The starting design was an 83-residue helical minibinder against a thioesterase domain-containing protein from Sphingobium.

Target sequence: MSSNRSPDGLTMLARMADAAAARAAVHIARPVHLAACDRLDIRDIGEGVATLEIWPVRQDERAITLSVFATVHPAGGGARLAASGRFTFATSSHQTREYRP

Starting binder sequence: LIDFAAQINRLVEMMENFPDYYDMMLDSLRFPESTLAKLIKETDDPDEKKEYRKNFRRIQRVIKKFEKKLKEEEEEEEEEEEQ

This is the structural model for those sequences.
């Protein structure tokens, strides 16, 4: 019996982007959208449980960039870094009027 | 503020375990480094300022340590240097 069950890169990418978006929304405290993704490296995910870790890289008033690392802990083996990526989220910010003295 | 030491410790652990990604993990240290630099300038409480400086110096030592390791690995792979 064949199954379509396999951990694949698109599923891992979606997990990484979703976790990063949730973290970005906390940091900016406003709705954000994915504006860029770079340094995406997804290896053979293999067996085991994947844990995502999310690290801010830089932030300003309108955008935040976060690194995401996916670590896999197979039974009987050491931990592996199965994926990494860098995601930039930006706000759809309204134009703020410039103050004049 | 709260867990700069924990952030440093965890990223050091990750870099020690997964050296293929030093570059991206070092990038992740730049954010707390720049945040600490700003807090050192902006904070008036001397006890808080002292703690931020302590963590800032530690982050810089960690970055320098792993940048040196990355450079040594590159030199070993491309060893063509005059004595």

All structures and binding effects described here were predicted by computer, and none was measured in a laboratory.

The binder laid its first two helices and their connecting loop across the target's strands. From helix 1, Q7, R10 and L11 rested on target W55, R10 formed a salt bridge with target E53, and M14 met target F69. In the loop, F18 lay against target A79, R80 and L81, while D20 and Y21 engaged target R43. From helix 2, M24 and M25 covered target F69, D23 and D27 paired with target R39 and R86 respectively, S28 touched target W55, and F31 lay along target P56, V57 and R58.

Each candidate was built from and compared with the best design so far, called the template.

## Candidate 1: position 7

The substitution Q7->L in helix 1 had a negative predicted effect. The glutamine had rested against target W55, and with leucine the binder could no longer be placed reliably. Leucine ordinarily suits an aromatic neighbour, so the old contact did not explain the result. The starting design remained the template.

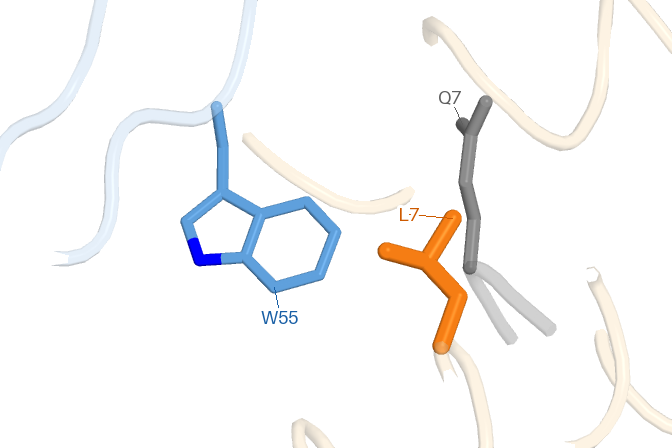
Binder Q7->L beside target W55, with the old side chain in gray, the new one in orange and the target's residues in blue. In every panel, a dashed line is a polar contact in that particular model; the description keeps to bonds found in a majority of the models.

## Candidate 2: positions 30 and 31

R30->I and F31->Y were made together in helix 2, and the predicted effect was negative. Binder R30 had only grazed target V57, whereas F31 had lain against target P56, V57 and R58. No dependable arrangement of the complex emerged. Removing a charge or adding a hydroxyl to the contacting ring might have been responsible, but the two were not separated. Neither was kept.

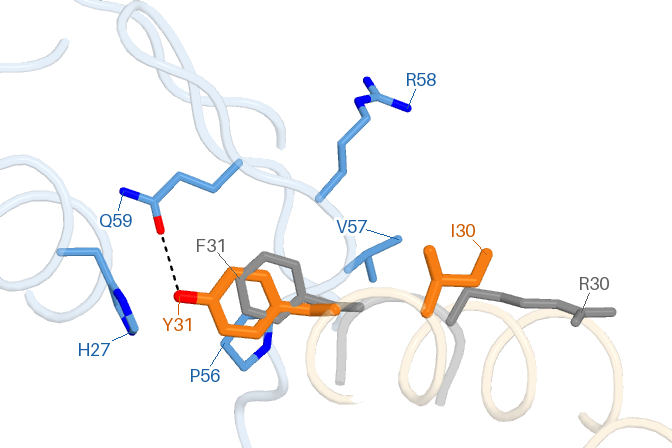
Binder R30->I and F31->Y with target H27, P56, V57, R58 and Q59.

## Candidate 3: positions 11 and 18

Combining L11->F in helix 1 with F18->R in the loop gave a negative predicted effect, and the pair was dropped. Binder L11 had contacted target W55, and F18 had covered target A79, R80 and L81. The new binding position was uncertain. A larger ring may have crowded W55, or arginine may have suited the largely nonpolar patch beside R80 poorly.

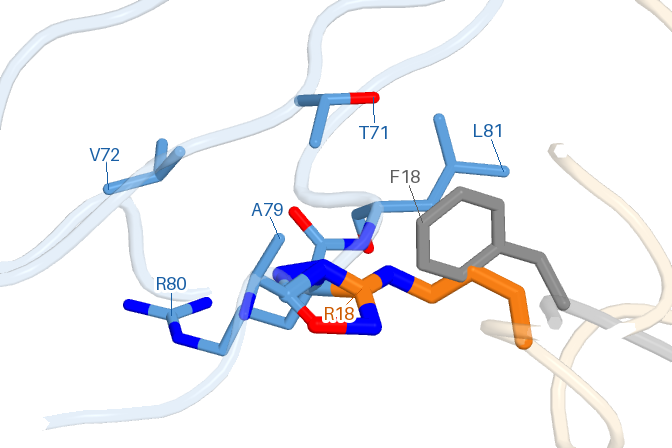
Binder F18->R among target T71, V72, A79, R80 and L81.

## Candidate 4: position 18

For F18->I alone, the predicted effect was negative. The loop lost the ring that had spanned target A79, R80 and L81, and the binder had no trustworthy placement. Isoleucine is hydrophobic but shorter and branched near the backbone, which suggested that nonpolar character alone was insufficient here. The template kept F18.

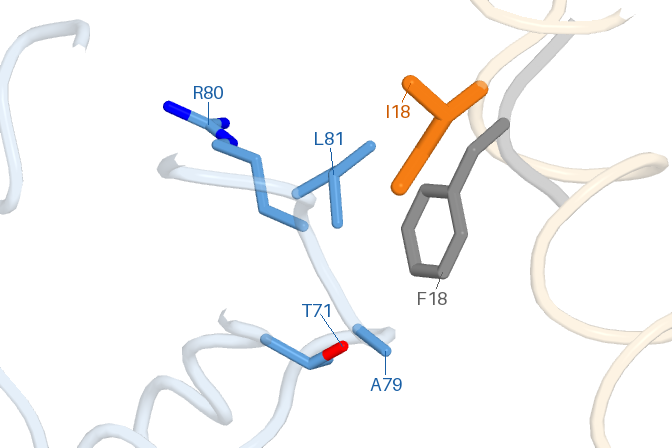
Binder F18->I with target T71, A79, R80 and L81.

## Candidate 5: position 18

F18->M, at the same loop position, produced a negative predicted effect and was set aside. The modelled complex was too uncertain to show whether methionine reached target A79, R80 and L81. Since a flexible nonpolar chain had also failed to replace it, phenylalanine's broad, flat shape seemed to matter.

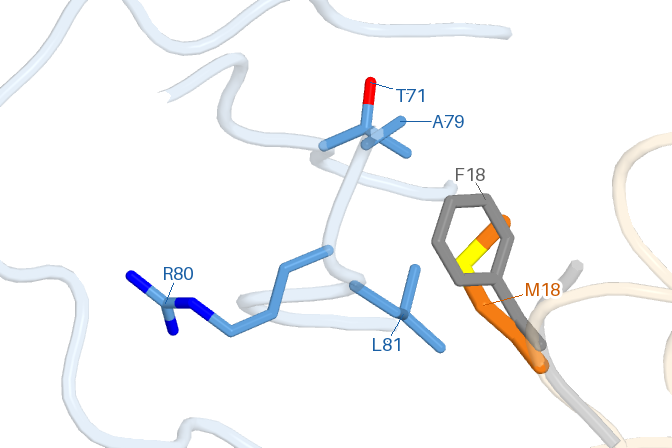
Binder F18->M near target T71, A79, R80 and L81.

## Candidate 6: position 32

P32->I in helix 2 had a strongly positive predicted effect. The proline had made no consistent contact with the target, and isoleucine only brushed target W55. One turn away, however, binder S28 gave up its contact with W55 and gained a hydrogen bond to the backbone of target P56.

Proline cannot donate the backbone hydrogen bond that a regular helix uses. Replacing it plausibly let helix 2 settle better against the strands, which would make the benefit mostly indirect. This candidate became the template.

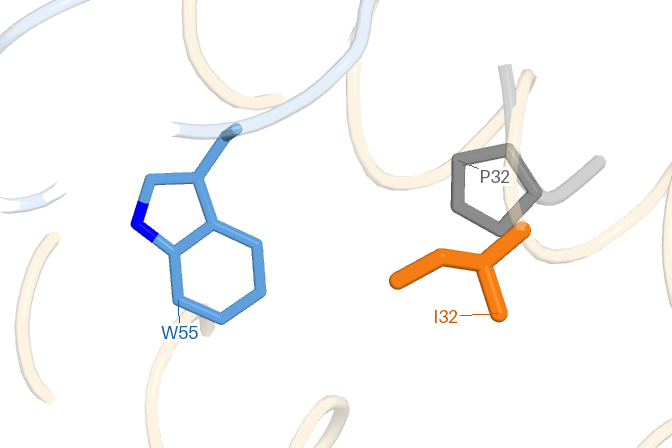
Binder P32->I next to target W55.

## Candidate 7: position 14

With M14->F in helix 1, the predicted effect was strongly negative. In the template, methionine lay against target E53 and F69. Phenylalanine retained F69 but exchanged E53 for target T71. The rigid ring probably fitted poorly in a space to which methionine could adapt, even with an aromatic partner available. M14 stayed.

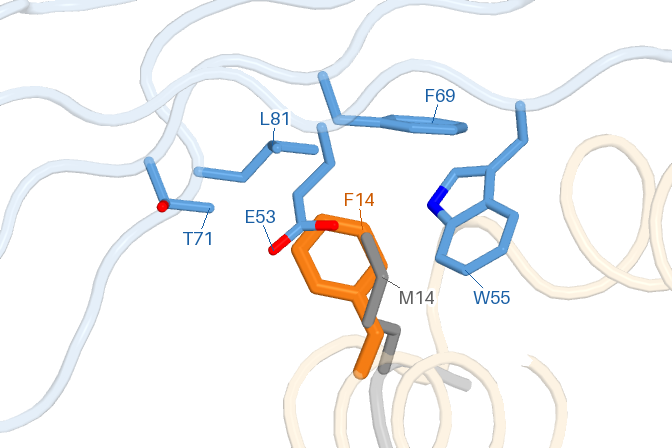
Binder M14->F with target E53, W55, F69, T71 and L81.

## Candidate 8: positions 21 and 28

This candidate carried Y21->N in the loop and S28->G in helix 2, with a negative predicted effect. Tyrosine had hydrogen-bonded to target D41 and R43 and leaned on target L81 and S84, whereas asparagine kept only L81. Glycine lost serine's hydrogen bond to the backbone of target P56 and just skimmed P56 and V57. It may also have loosened the helix. The cost could not be assigned to either substitution, and both were discarded.

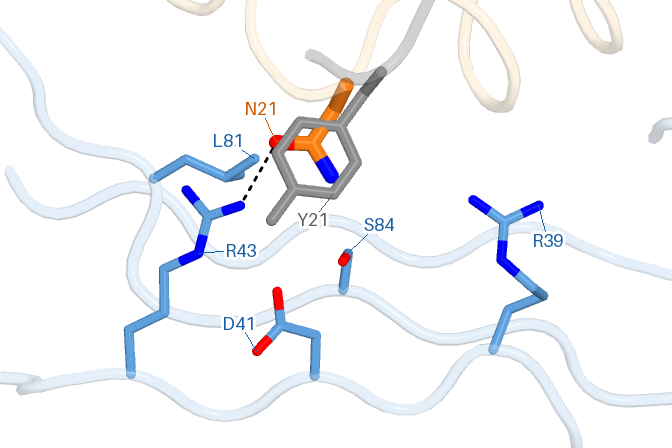
Binder Y21->N with target R39, D41, R43, L81 and S84.

## Candidate 9: positions 27 and 28

D27->L and S28->W, both in helix 2, together had a large negative predicted effect. Binder D27 had touched target V57 and formed a salt bridge with target R86, while S28 had bonded to the backbone of target P56. The candidate found no reliable position on the target. Leucine could not replace the charge, and tryptophan was probably too bulky for serine's place, though either change might have sufficed. The template stood.

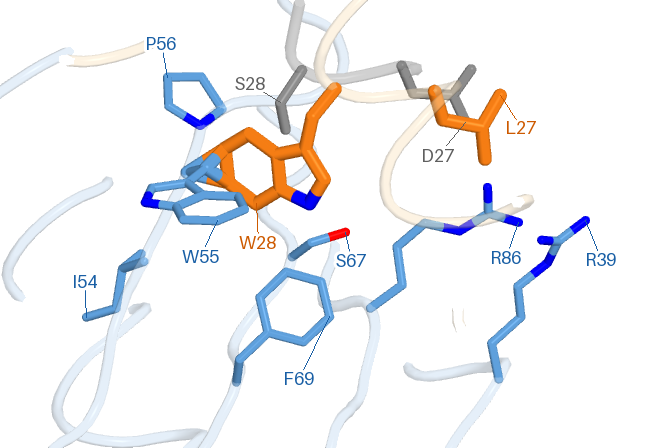
Binder D27->L and S28->W with target residues including R39, W55, P56, F69 and R86.

## Candidate 10: position 23

The predicted effect of D23->N in helix 2 was roughly neutral. Aspartate's salt bridge with target R39 gave way to a glancing contact from the uncharged amide. That bridge apparently contributed little, as can happen when water competes for both charges. The substitution was not carried forward.

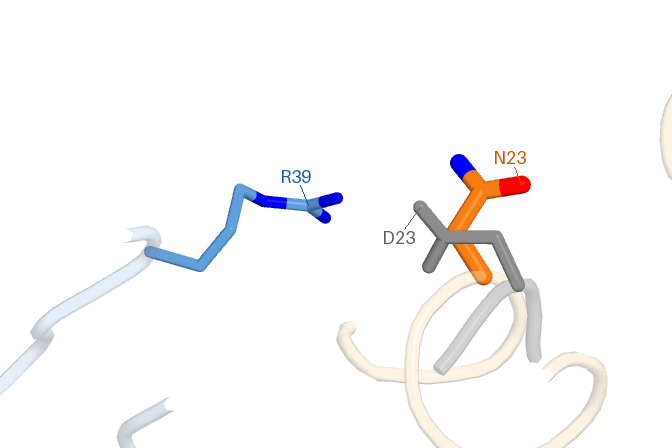
Binder D23->N beside target R39.

## Candidate 11: position 27

Lengthening an acidic side chain in helix 2 through D27->E had a positive predicted effect. Glutamate preserved both the contact with target V57 and the salt bridge with target R86, and it also lay against R86. The extra methylene likely allowed a closer fit without sacrificing the charge pair. E27 joined I32 in the template.

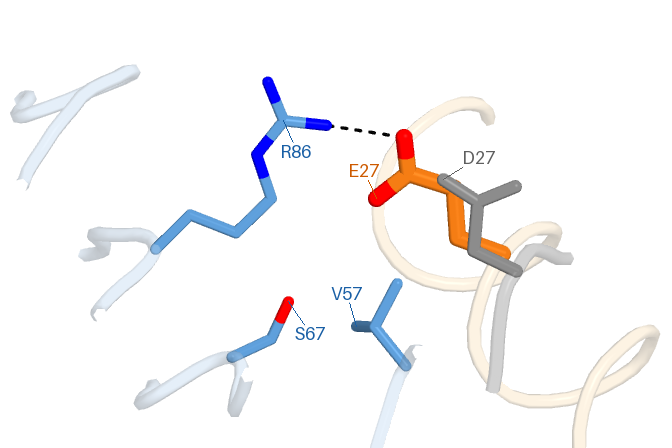
Binder D27->E with target V57, S67 and R86.

## Candidate 12: positions 18 and 31

When F18->M in the loop was paired with F31->W in helix 2, the predicted effect was negative. Methionine held on to target L81 but lost A79 and R80. Tryptophan, despite its size, lost target Q59 while keeping P56, V57 and R58. The reduced coverage at position 18 agreed with the earlier result for F18->M alone, but tryptophan's own effect remained unknown. Both phenylalanines were retained.

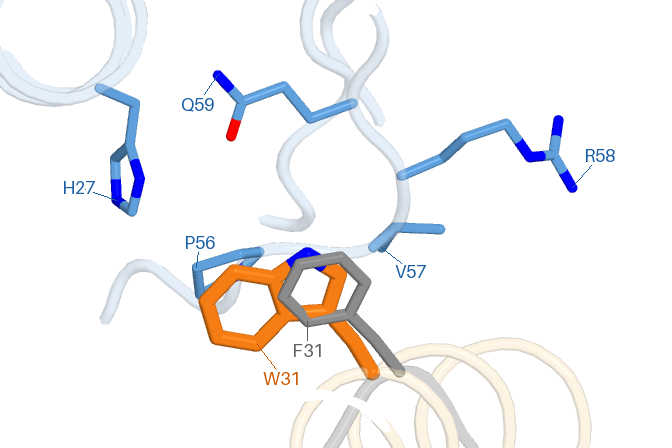
Binder F31->W alongside target H27, P56, V57, R58 and Q59.

## Candidate 13: position 25

M25->I in helix 2 was essentially neutral in its predicted effect. Isoleucine met target F69 as methionine had, although binder M14 lost its contact with target E53. Position 25 appeared to accept either nonpolar shape, and the template was left unchanged.

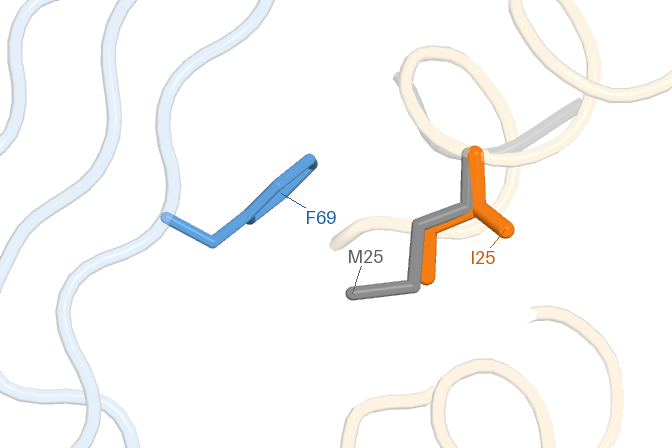
Binder M25->I next to target F69.

## Candidate 14: position 24

At the neighbouring helix 2 position, M24->H brought a negative predicted effect. Methionine had stretched across target R39, F69, S84, G85 and R86. Histidine kept R39 and F69 and added a hydrogen bond to target S67, but lost the rest, and binder E27 no longer nestled against R86. The new polar bond apparently did not repay the lost packing, so M24 was kept.

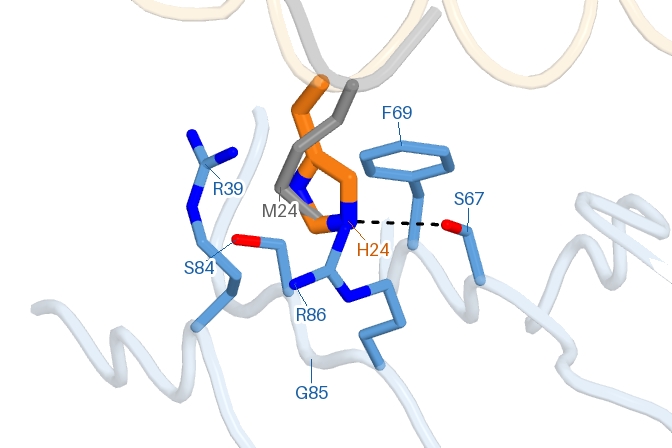
Binder M24->H among target R39, S67, F69, S84, G85 and R86.

## Candidate 15: position 10

Helix 1 received R10->N, and the predicted effect was negative. Asparagine still touched target W55, and binder S28 regained contact with that ring, but the salt bridge to target E53 disappeared. This charge pair seemed to matter more than the one at binder position 23. The template retained arginine.

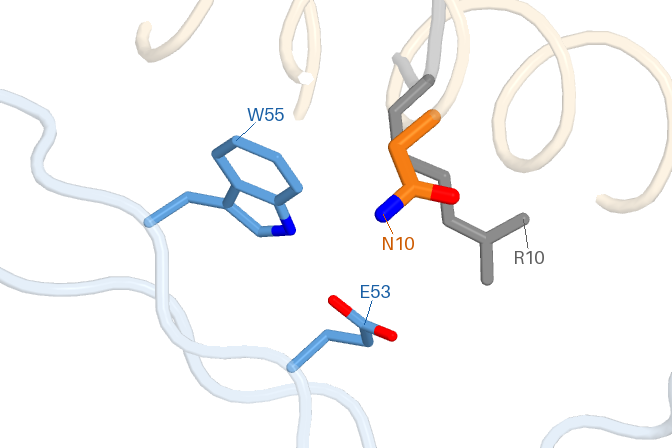
Binder R10->N with target E53 and W55.

## Candidate 16: positions 20 and 21

The loop substitutions D20->E and Y21->A together had a positive predicted effect. In the template, D20 made only marginal contact with target R43. Glutamate formed a salt bridge with it and lay against both R43 and target L81. Alanine gave up tyrosine's hydrogen bonds to target D41 and R43 and its contacts with L81 and S84, touching target F69 instead. Binder E27 lost its close packing with target R86 but kept the salt bridge.

Removing the ring may have made room for the longer acid, although neither substitution was tested alone. Both entered the template.

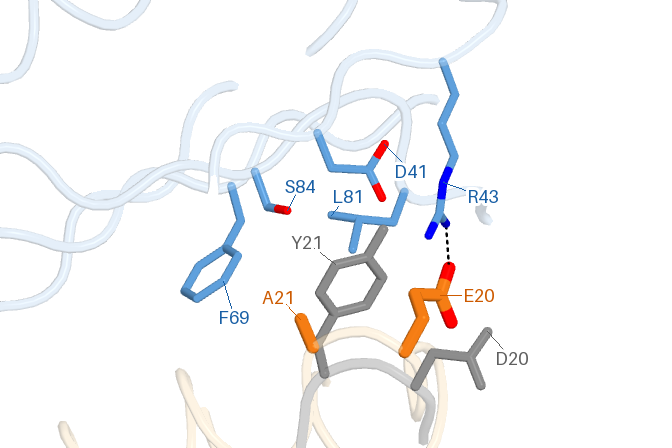
Binder D20->E and Y21->A with target D41, R43, F69, L81 and S84.

## Candidate 17: position 75

E75->A in helix 3 had no appreciable predicted effect. Neither glutamate nor alanine made a persistent contact with the target, as expected for a position outside the interface. The substitution was not adopted.

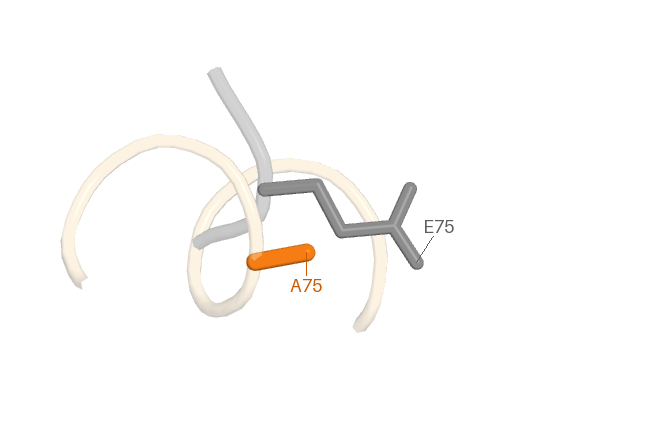
Binder E75->A, with the old binder overlaid on the new pose and no target residue near enough to draw.

## The resulting design

Candidate 16 was the best overall, carrying D20->E, Y21->A, D27->E and P32->I. Relative to the starting design, their combined predicted effect was strongly positive, and the interface was modelled with confidence.

Final binder sequence: LIDFAAQINRLVEMMENFPEAYDMMLESLRFIESTLAKLIKETDDPDEKKEYRKNFRRIQRVIKKFEKKLKEEEEEEEEEEEQ

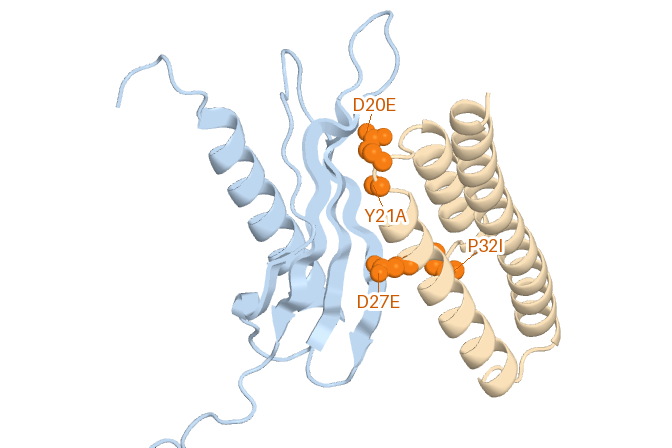
The whole final complex, with the target in pale blue, the binder in pale orange and the side chains that differ from the start as orange spheres.

## What the predictions favored

The predictions favored flexible nonpolar side chains over target F69, particularly methionine at binder positions 14 and 24, with methionine or isoleucine at 25. Phenylalanines flanked this centre, binder F18 covering target T71, A79, R80 and L81, and binder F31 covering target P56 through Q59. Binder Q7, R10 and L11 lay over target W55.

Around that packing, they favored long, complementary charged side chains: binder R10 for target E53, E27 for target R86, and E20, accompanied by a small A21, for target R43. The charge at binder position 23 appeared dispensable. Helix 2 fared best with isoleucine in place of proline at 32 and with S28 bonded to the target backbone.

The changes to avoid, by these predictions, were losing the ring at binder position 18, shortening and neutralizing R10, and placing leucine at 7, phenylalanine at 14 or histidine at 24. Glycine or tryptophan at 28, leucine at 27 and larger aromatics at 31 were also disfavored, though each was tried only alongside another substitution.